Nanobody substitutions and predicted binding to an HTH cro/C1-type protein

The target is a bacterial HTH cro/C1-type domain-containing protein.

Target sequence: MIPKRLRIARELADMSQEDLAAAAGVSEETGSSRISHYEHGRHRPKFELVCQLARVLNVPEGYFYTLDDSFAEAMLKLYAGEIVQWKKPVSEPS

Starting nanobody, numbered sequentially along the chain: EVQLVESGGGVVQPGGSLRLSCAASGFTLSGNVMYWYRQAAGIERELIARIRVSGKTEYVDSVKGRFTISRDNSENTMYLQMNSLRAEDTGLYYCAKKRPPTGSLEGYIWGQGTLVTVSS

Backbone model:
């Protein structure tokens, strides 16, 4: 999981790290520290937890594994039901 | 489909009270940060109150101590209790939630609004 994708999705939902932990059932007592560790790349959540985080944040699971920022944004638009016109940047040389 | 329906608006004397309701469908209200906004004539919509997933509530200074958000998760409904109403509280009241994330684009899903008029 790419740590910045978790932070971006959480901030777009206007959730604190505590809010996200509570909604995902991570840990109510220390939940903000666990989310913080994932967002800083100190720990990697298991895929089952990634799926739960994706459901809570209303993003596709693939968003957390997409390095290209413009494609990650396009994934969110498509997932939200928008018509998306995304074109892969032209590579030079092809 | 995500829908929000406000109700409970009306005409009230200064110092009076009203309780607004926001019935949610198409999503679980308790799993989302939820908002109350209001709009007076000639002014942009303004945030007045927020309830977090944890249940923590936050208010703008102009309504602190007078307005209270609550929610009933079994009814999937949020409430705004408005006490000590003033003429400046007159306006159209909306409940809202954030749209699904779209990268840098922000947006809300709104109800239709319920009108509150505070006049003698």
């Amino acid at each position: 999981m790419i740590p910045k994708r978790l932070r971006i999705a959480r901030e777009l939902a206007d959730m604190s790290q505590e809010d996200l932990a509570a909604a995902a059932g991570v840990s109510e007592e220390t939940g903000s520290s666990r989310i913080s560790h994932y967002e800083h790349g100190r720990h990697r959540p298991k895929f089952e937890l990634v799926c739960q985080l994706a459901r809570v944040l209303n993003v596709p699971e693939g968003y957390f594994y997409t390095l290209d920022d413009s494609f990650a944004e396009a994934m969110l638009k498509l997932y939200a039901g928008e018509i998306v016109q995304w074109k892969k940047p032209v590579s030079e040389p092809s | 489909e995500v829908q929000l329906v406000e109700s409970g608006g009306g005409v009230v004397q200064p110092g009076g009270s009203l309780r607004l309701s926001c019935a949610a469908s198409g999503f679980t209200l308790s799993g989302n940060v939820m908002y109350w906004y209001r709009q007076a004539a000639g002014i942009e919509r303004e945030l007045i109150a927020r309830i977090r997933v944890s249940g923590k509530t936050e208010y703008v200074d102009s309504v602190k101590g007078r307005f209270t958000i609550s929610r009933d998760n079994s009814e999937n409904t949020m409430y705004l209790q408005m006490n000590s109403l003033r003429a400046e509280d007159t306006g159209l009241y909306y409940c809202a939630k954030k749209r699904p994330p779209t990268g840098s684009l922000e947006g809300y899903i709104w109800g239709q609004g319920t009108l509150v008029t505070v006049s003698s």

All structures and binding effects described here are computed, not measured.

1. The first mutant is R50Y + V53N + P101W, and its predicted binding is weaker than that of its parent, the starting nanobody. CDR2 loses a positive charge and a small hydrophobic side chain, while CDR3 gains a bulky ring. Neither nanobody can be placed reliably on the target, so contacts cannot explain the difference.

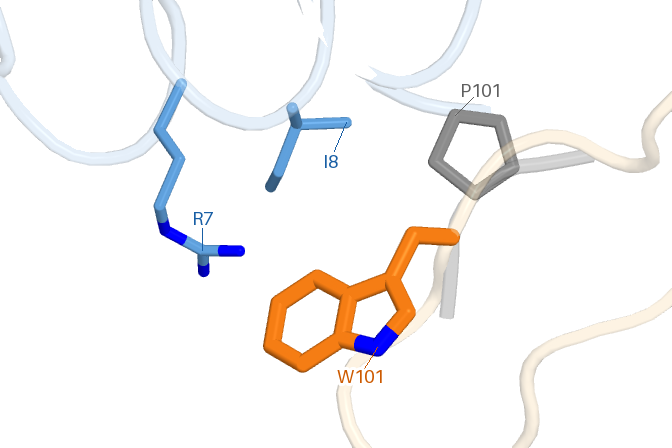
P101W near target R7 and I8, with the parent laid onto the mutant's pose; close-ups show the old side chain in gray, the new in orange and target residues in blue. Here and below, any dashes link polar atoms that lie close in one sampled model; the description keeps to bonds found in a majority of the models.

2. The prediction for Y35W, in short, is worse binding. Tryptophan enlarges this CDR1 side chain and removes its hydroxyl. The binding mode is uncertain both before and after, leaving the cause open, and the starting nanobody remains the parent.

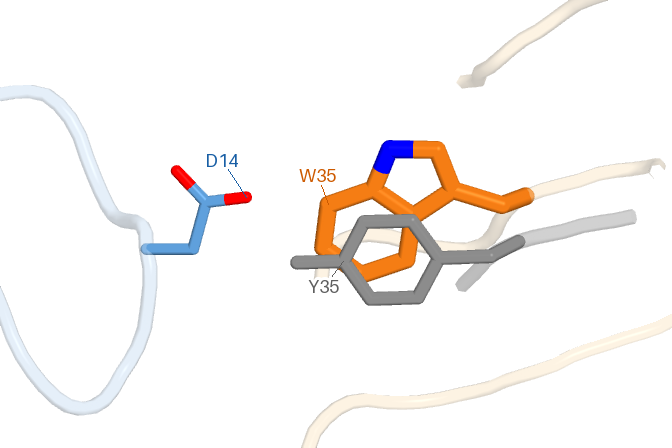
Y35W beside target D14.

3. Taken alone, V33P is predicted to bind less tightly than the parent. Proline removes a backbone NH and restricts the shape of CDR1, which may be the cost, but there is no dependable model of either complex to check this against.

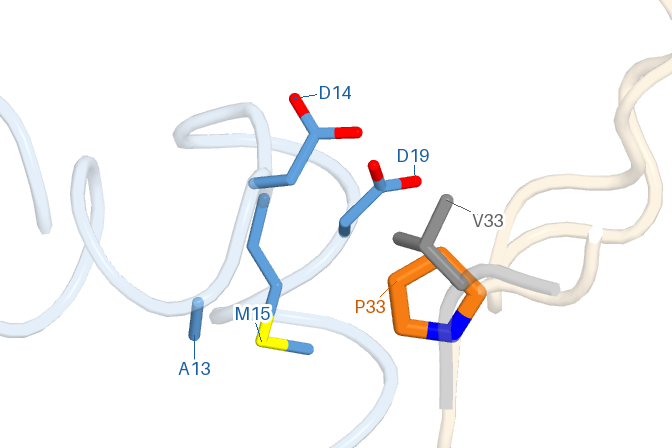
V33P with target A13, D14, M15 and D19.

4. The G31K mutant is expected to bind more avidly than the parent. The nanobody now takes a defined position, with K31 in CDR1 grazing target M15 and A23. So light a contact hardly explains the gain; replacing a flexible glycine may also steady the loop. This mutant becomes the parent.

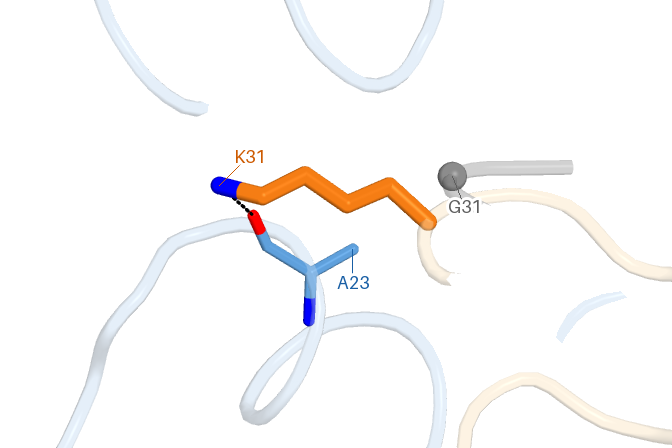
G31K beside target A23.

5. If the nanobody takes on V33N + Y35W + R52H, its predicted engagement with the target is preserved, though in a different pose. In CDR2, R52 has a salt bridge to target D19 and a hydrogen bond to the target D14 backbone, whereas H52 bonds to the backbone of target V56. W35 lies against target D14 without the tyrosine's hydrogen bond, and N33 keeps only a glancing contact with target A13. The parent is retained.

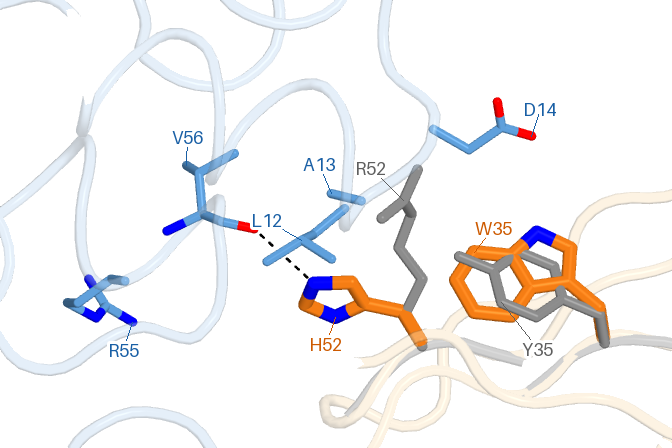
R52H and Y35W with target L12, A13, D14, R55 and V56, the parent laid onto the mutant's pose.

6. Here the mutant is P101K, and its computed binding is far weaker than the parent's. P101 in CDR3 rests against target L12 and V59, and with lysine the nanobody has no clear placement. A flexible, charged side chain plausibly suits this hydrophobic patch much less than a compact ring does.

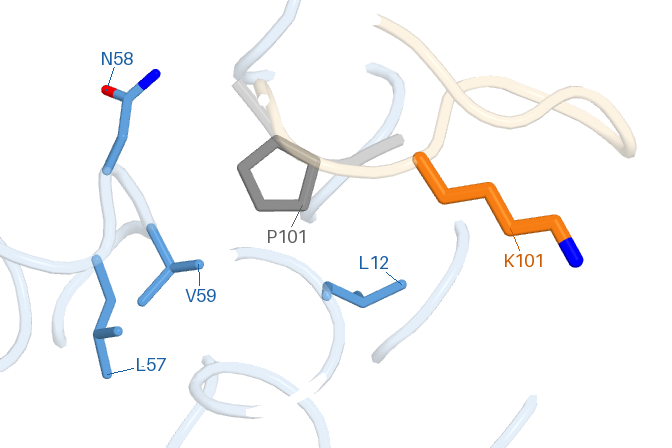
P101K with target L12, L57, N58 and V59.

7. For P100T, the prediction is essentially no change. P100 lies against target N58, while T100 meets target A80. Nanobody K98 and R99 gain hydrogen bonds to target L12 and N58, respectively, and R52 adds a salt bridge to target D14, but V53 loses contact with target A22. The added polar contacts bring no net benefit, and the substitution is not kept.

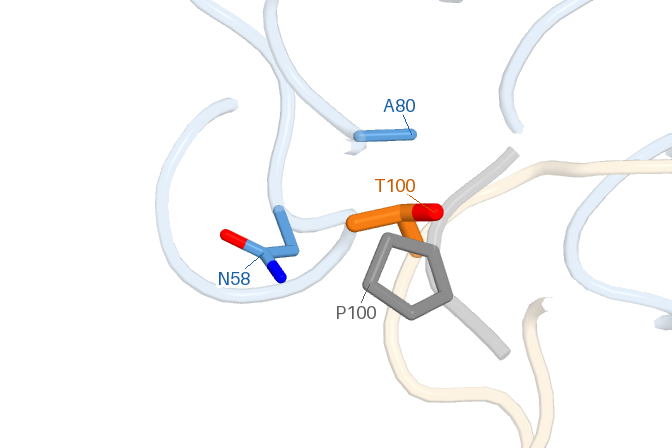
P100T with target N58 and A80.

8. On the parent carrying G31K, Y35W alone is predicted to bind far less tightly. Y35 both touches and hydrogen-bonds to target D14, and the mutant yields no reliable complex. The lost hydroxyl or the larger ring may be responsible. Mutant 5 accommodates tryptophan, but with two other substitutions and in another pose.

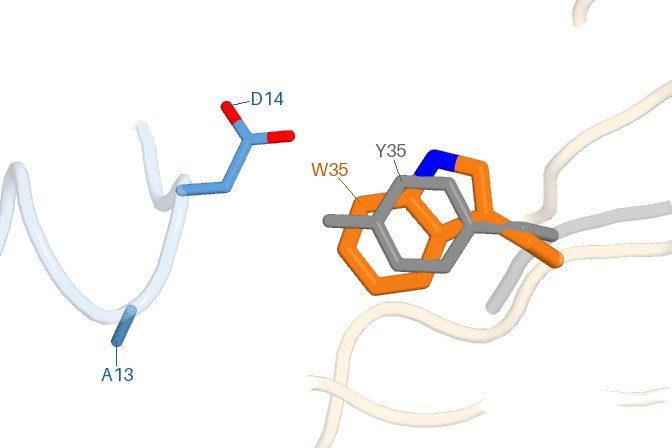
Y35W with target A13 and D14.

9. The P100V mutant is expected to bind more avidly than the parent. Like threonine, valine trades target N58 for A80, and the same K98 and R99 hydrogen bonds appear. Nanobody R50 also settles against target D14, while V53 loses target A23. Since valine and threonine are similar in shape, the advantage probably comes from presenting a methyl rather than a hydroxyl to a nonpolar surface. P100V is carried forward.

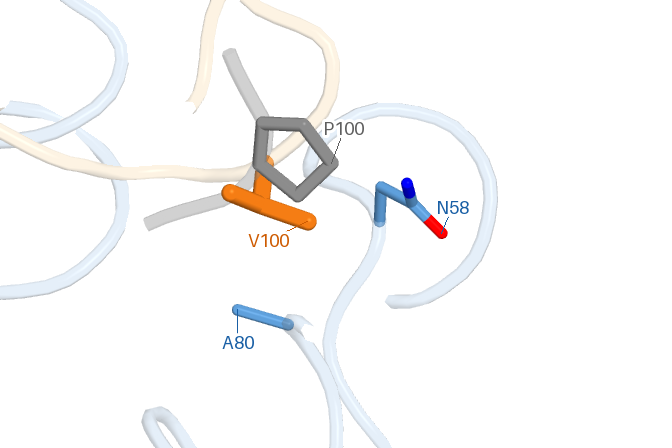
P100V with target N58 and A80.

10. With V53M + V100D + P101T, modelled engagement is severely impaired. In the parent, V53 contacts target D19, V100 contacts target A80, and P101 sits against target L12, L57 and V59; the mutant cannot be positioned with confidence. Placing aspartate on a nonpolar surface is a plausible cost, although the three effects cannot be separated.

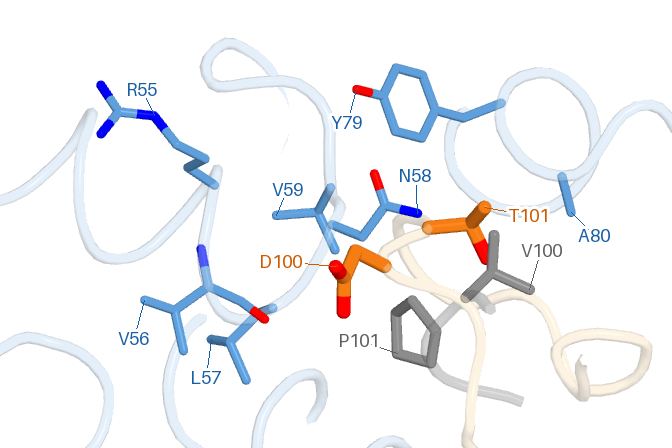
P101T and V100D with target R55, V56, L57, N58, V59, Y79 and A80, the mutant laid onto the parent's pose.

11. The mutant assessed here is R50H, and its predicted binding is weaker than the parent's. R50 in CDR2 forms a salt bridge with target D14, whereas the shorter, mostly neutral histidine makes no lasting contact. Nanobody R52 and T102 also lose hydrogen bonds to the target backbone. K98 picks up a salt bridge to target D14, which apparently does not compensate.

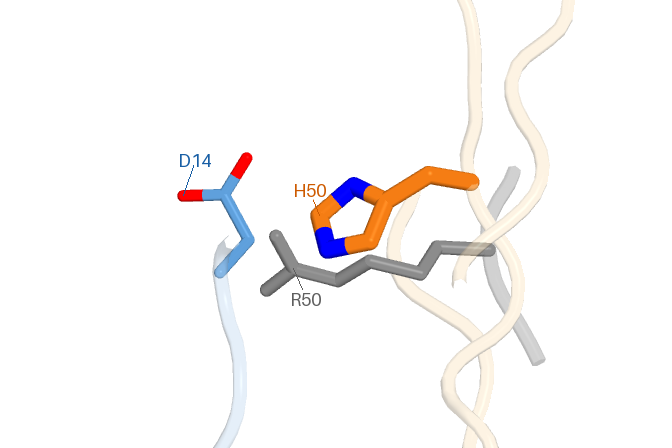
R50H beside target D14.

12. In brief, V53M is computed to worsen binding. Methionine keeps the valine's contact with target D19 and adds target M15, but the backbone of neighbouring S54 loses its hydrogen bond to target D19. The longer side chain may displace CDR2 enough to outweigh the extra contact. Valine stays.

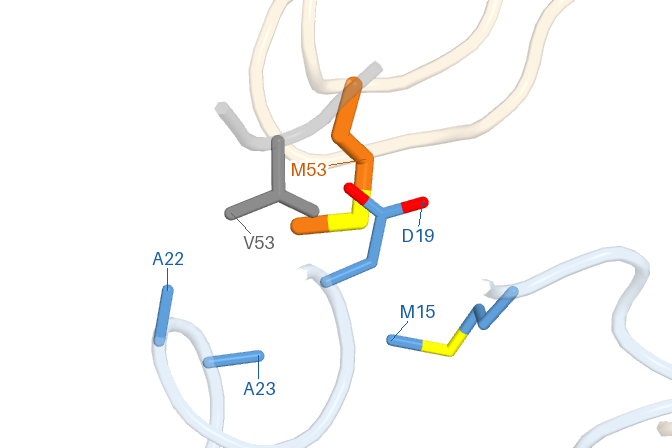
V53M with target M15, D19, A22 and A23.

13. Taken together, S54K + P101H + T102F are predicted to give tighter binding than the parent. K54 exchanges a backbone hydrogen bond to target D19 for a salt bridge with target E18 and contact with target A22. H101 leaves the hydrophobic patch to hydrogen-bond with target E82, while V100 gains target A9 and L12. F102 gives up a backbone hydrogen bond to target L12 and lays its ring against target I8, L12, E73 and L76. Charge pairing and nonpolar burial could both contribute, but this mutant isolates neither. All three substitutions enter the parent.

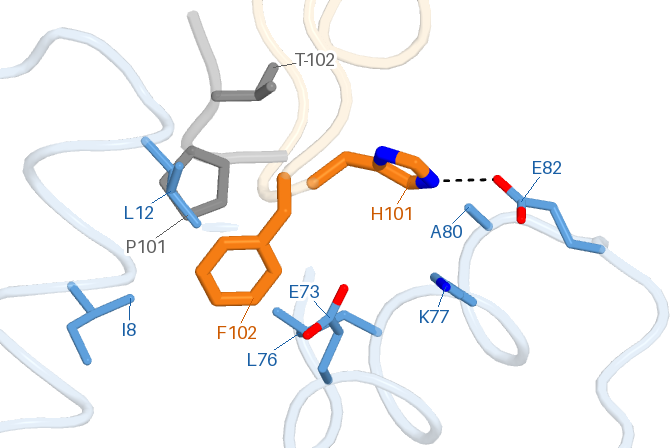
P101H and T102F with target I8, L12, E73, L76, K77, A80 and E82, the earlier parent laid onto the mutant's pose.

14. The H101P reversion is expected to bind less avidly than the parent. The hydrogen bond to target E82 disappears, and proline lies against target A9, L12, A13 and V59, while V100 loses target A9 and L12. In this loop, histidine may help both by reaching a polar partner and by leaving the hydrophobic patch to valine.

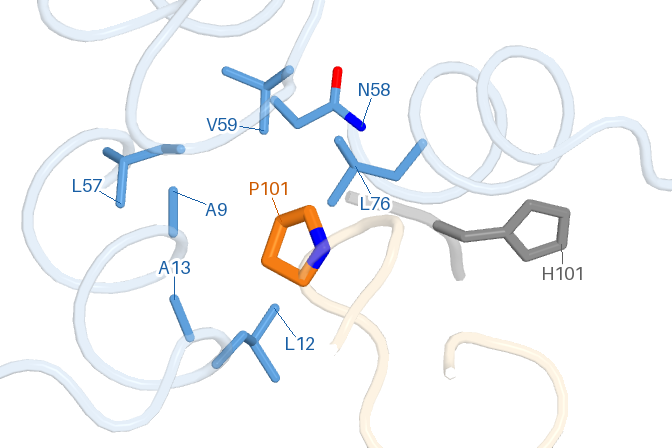
H101P with target A9, L12, A13, L57, N58, V59 and L76, the parent laid onto the mutant's pose.

15. If the nanobody takes on K54I + F102T + G103T, its predicted engagement is impaired. I54 still touches target E18 and gains a backbone hydrogen bond to target D19, but cannot form a salt bridge. T102 only brushes target L12 in place of the ring's broad contact, T103 has no consistent partner, and V100 loses target L76. Any of these changes may contribute.

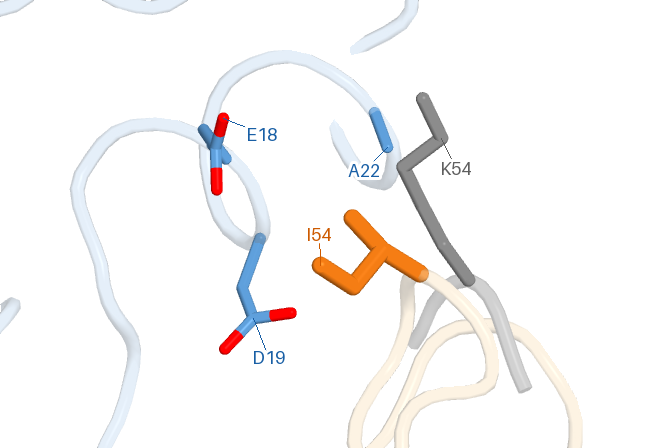
K54I with target E18, D19 and A22.

16. This mutant is H101P + F102T + G103T, and its computed binding is on par with the parent's. The bond to target E82 and the aromatic contacts are lost. Instead, P101 covers target A9, L12, L57 and V59, T102 forms a backbone-to-backbone hydrogen bond with target L12, and T103 grazes the same residue. Nanobody K98 also gains a salt bridge to target D14. P101 and T102 thus resume much of their arrangement in mutant 9, suggesting that they work as a pair. The parent is unchanged.

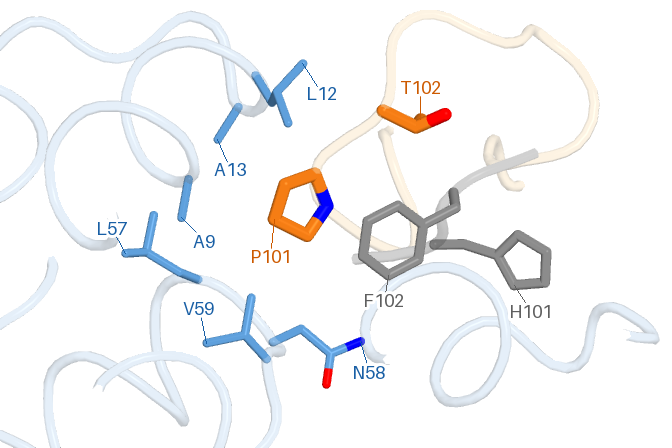
H101P and F102T with target A9, L12, A13, L57, N58 and V59, the parent laid onto the mutant's pose.

17. On its own, K54I is predicted to bind less tightly than the parent. The salt bridge to target E18 and the contact with target A22 are lost, the pose changes, and isoleucine finds no stable partner. Together with mutant 15, this suggests that a positive charge suits this acidic stretch better than a hydrophobic group.

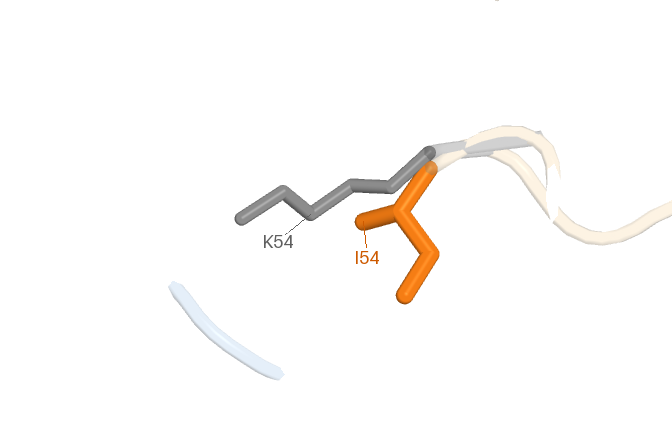
K54I, with the parent laid onto the mutant's pose and no target residue near enough to draw.

18. The G103T mutant is expected to bind far less avidly than the parent. G103 makes no persistent contact and T103 only skims target K77, so the contacts do not explain the drop. Glycine may permit a backbone shape needed when H101 and F102 are both present, which would fit the tolerance of threonine in mutant 16, where both are replaced.

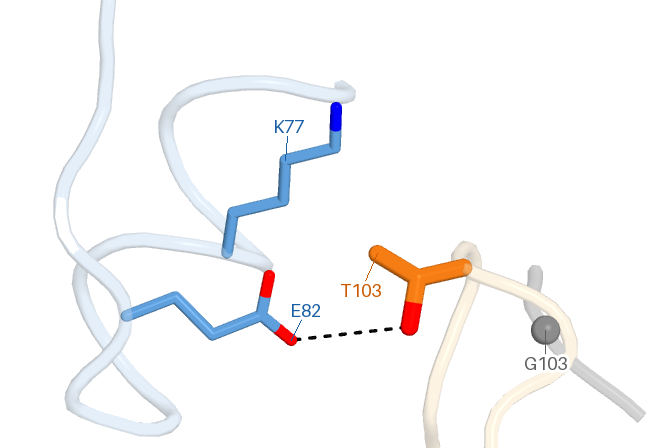
G103T with target K77 and E82.

19. With V33P + R52G + K54S, modelled engagement is greatly impaired. In the parent, V33 rests on target M15, R52 forms salt bridges with target D14 and D19, and K54 pairs with target E18. The mutant has no well-defined binding mode. Losing both positive charges is a likely cause, though V33P is also unfavorable by itself in mutant 3.

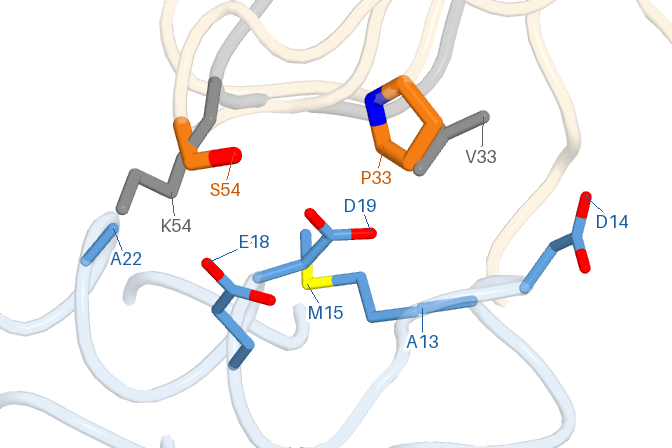
K54S and V33P with target A13, D14, M15, E18, D19 and A22.

The best design overall is mutant 13, which carries G31K + S54K + P100V + P101H + T102F relative to the start. Its predicted binding is far better than that of the starting nanobody, and its interface is modelled with moderate confidence.

Final sequence: EVQLVESGGGVVQPGGSLRLSCAASGFTLSKNVMYWYRQAAGIERELIARIRVKGKTEYVDSVKGRFTISRDNSENTMYLQMNSLRAEDTGLYYCAKKRVHFGSLEGYIWGQGTLVTVSS

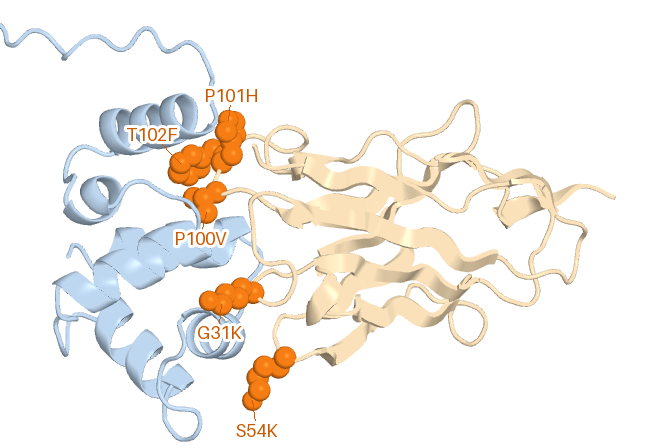
The whole final complex, with the target in pale blue, the nanobody in pale orange and side chains that differ from the start as orange spheres.

The predictions favor a binder that answers the target's acidic D14, E18 and D19 with long, positively charged side chains. R50 pairs with target D14, R52 with target D14 and D19, and K54 with target E18, while Y35 adds a hydrogen bond to target D14. Around them, compact valines at 33 and 53 fit against target M15 and against target D19, A22 and A23, respectively. Lysine is preferred to glycine at 31, beside target A23.

In CDR3, the predictions favor nonpolar side chains for the target's hydrophobic patch: V100 against target A9, L12, L57, V59 and L76, and F102 against target I8, L12, E73 and L76. Hydrogen bonds from K98 to the target L12 backbone and from H101 to target E82 flank them. A loop with P101, T102 and T103 fares about as well, so these positions are best chosen together.

In this binding mode, the predictions argue against removing the CDR2 positive charges, enlarging Y35 to tryptophan or V53 to methionine, and placing lysine at 101. Proline at 33 is also disfavored, as is, less certainly, aspartate at 100. Alongside H101 and F102, they favor keeping glycine at 103, even though it has no lasting contact with the target.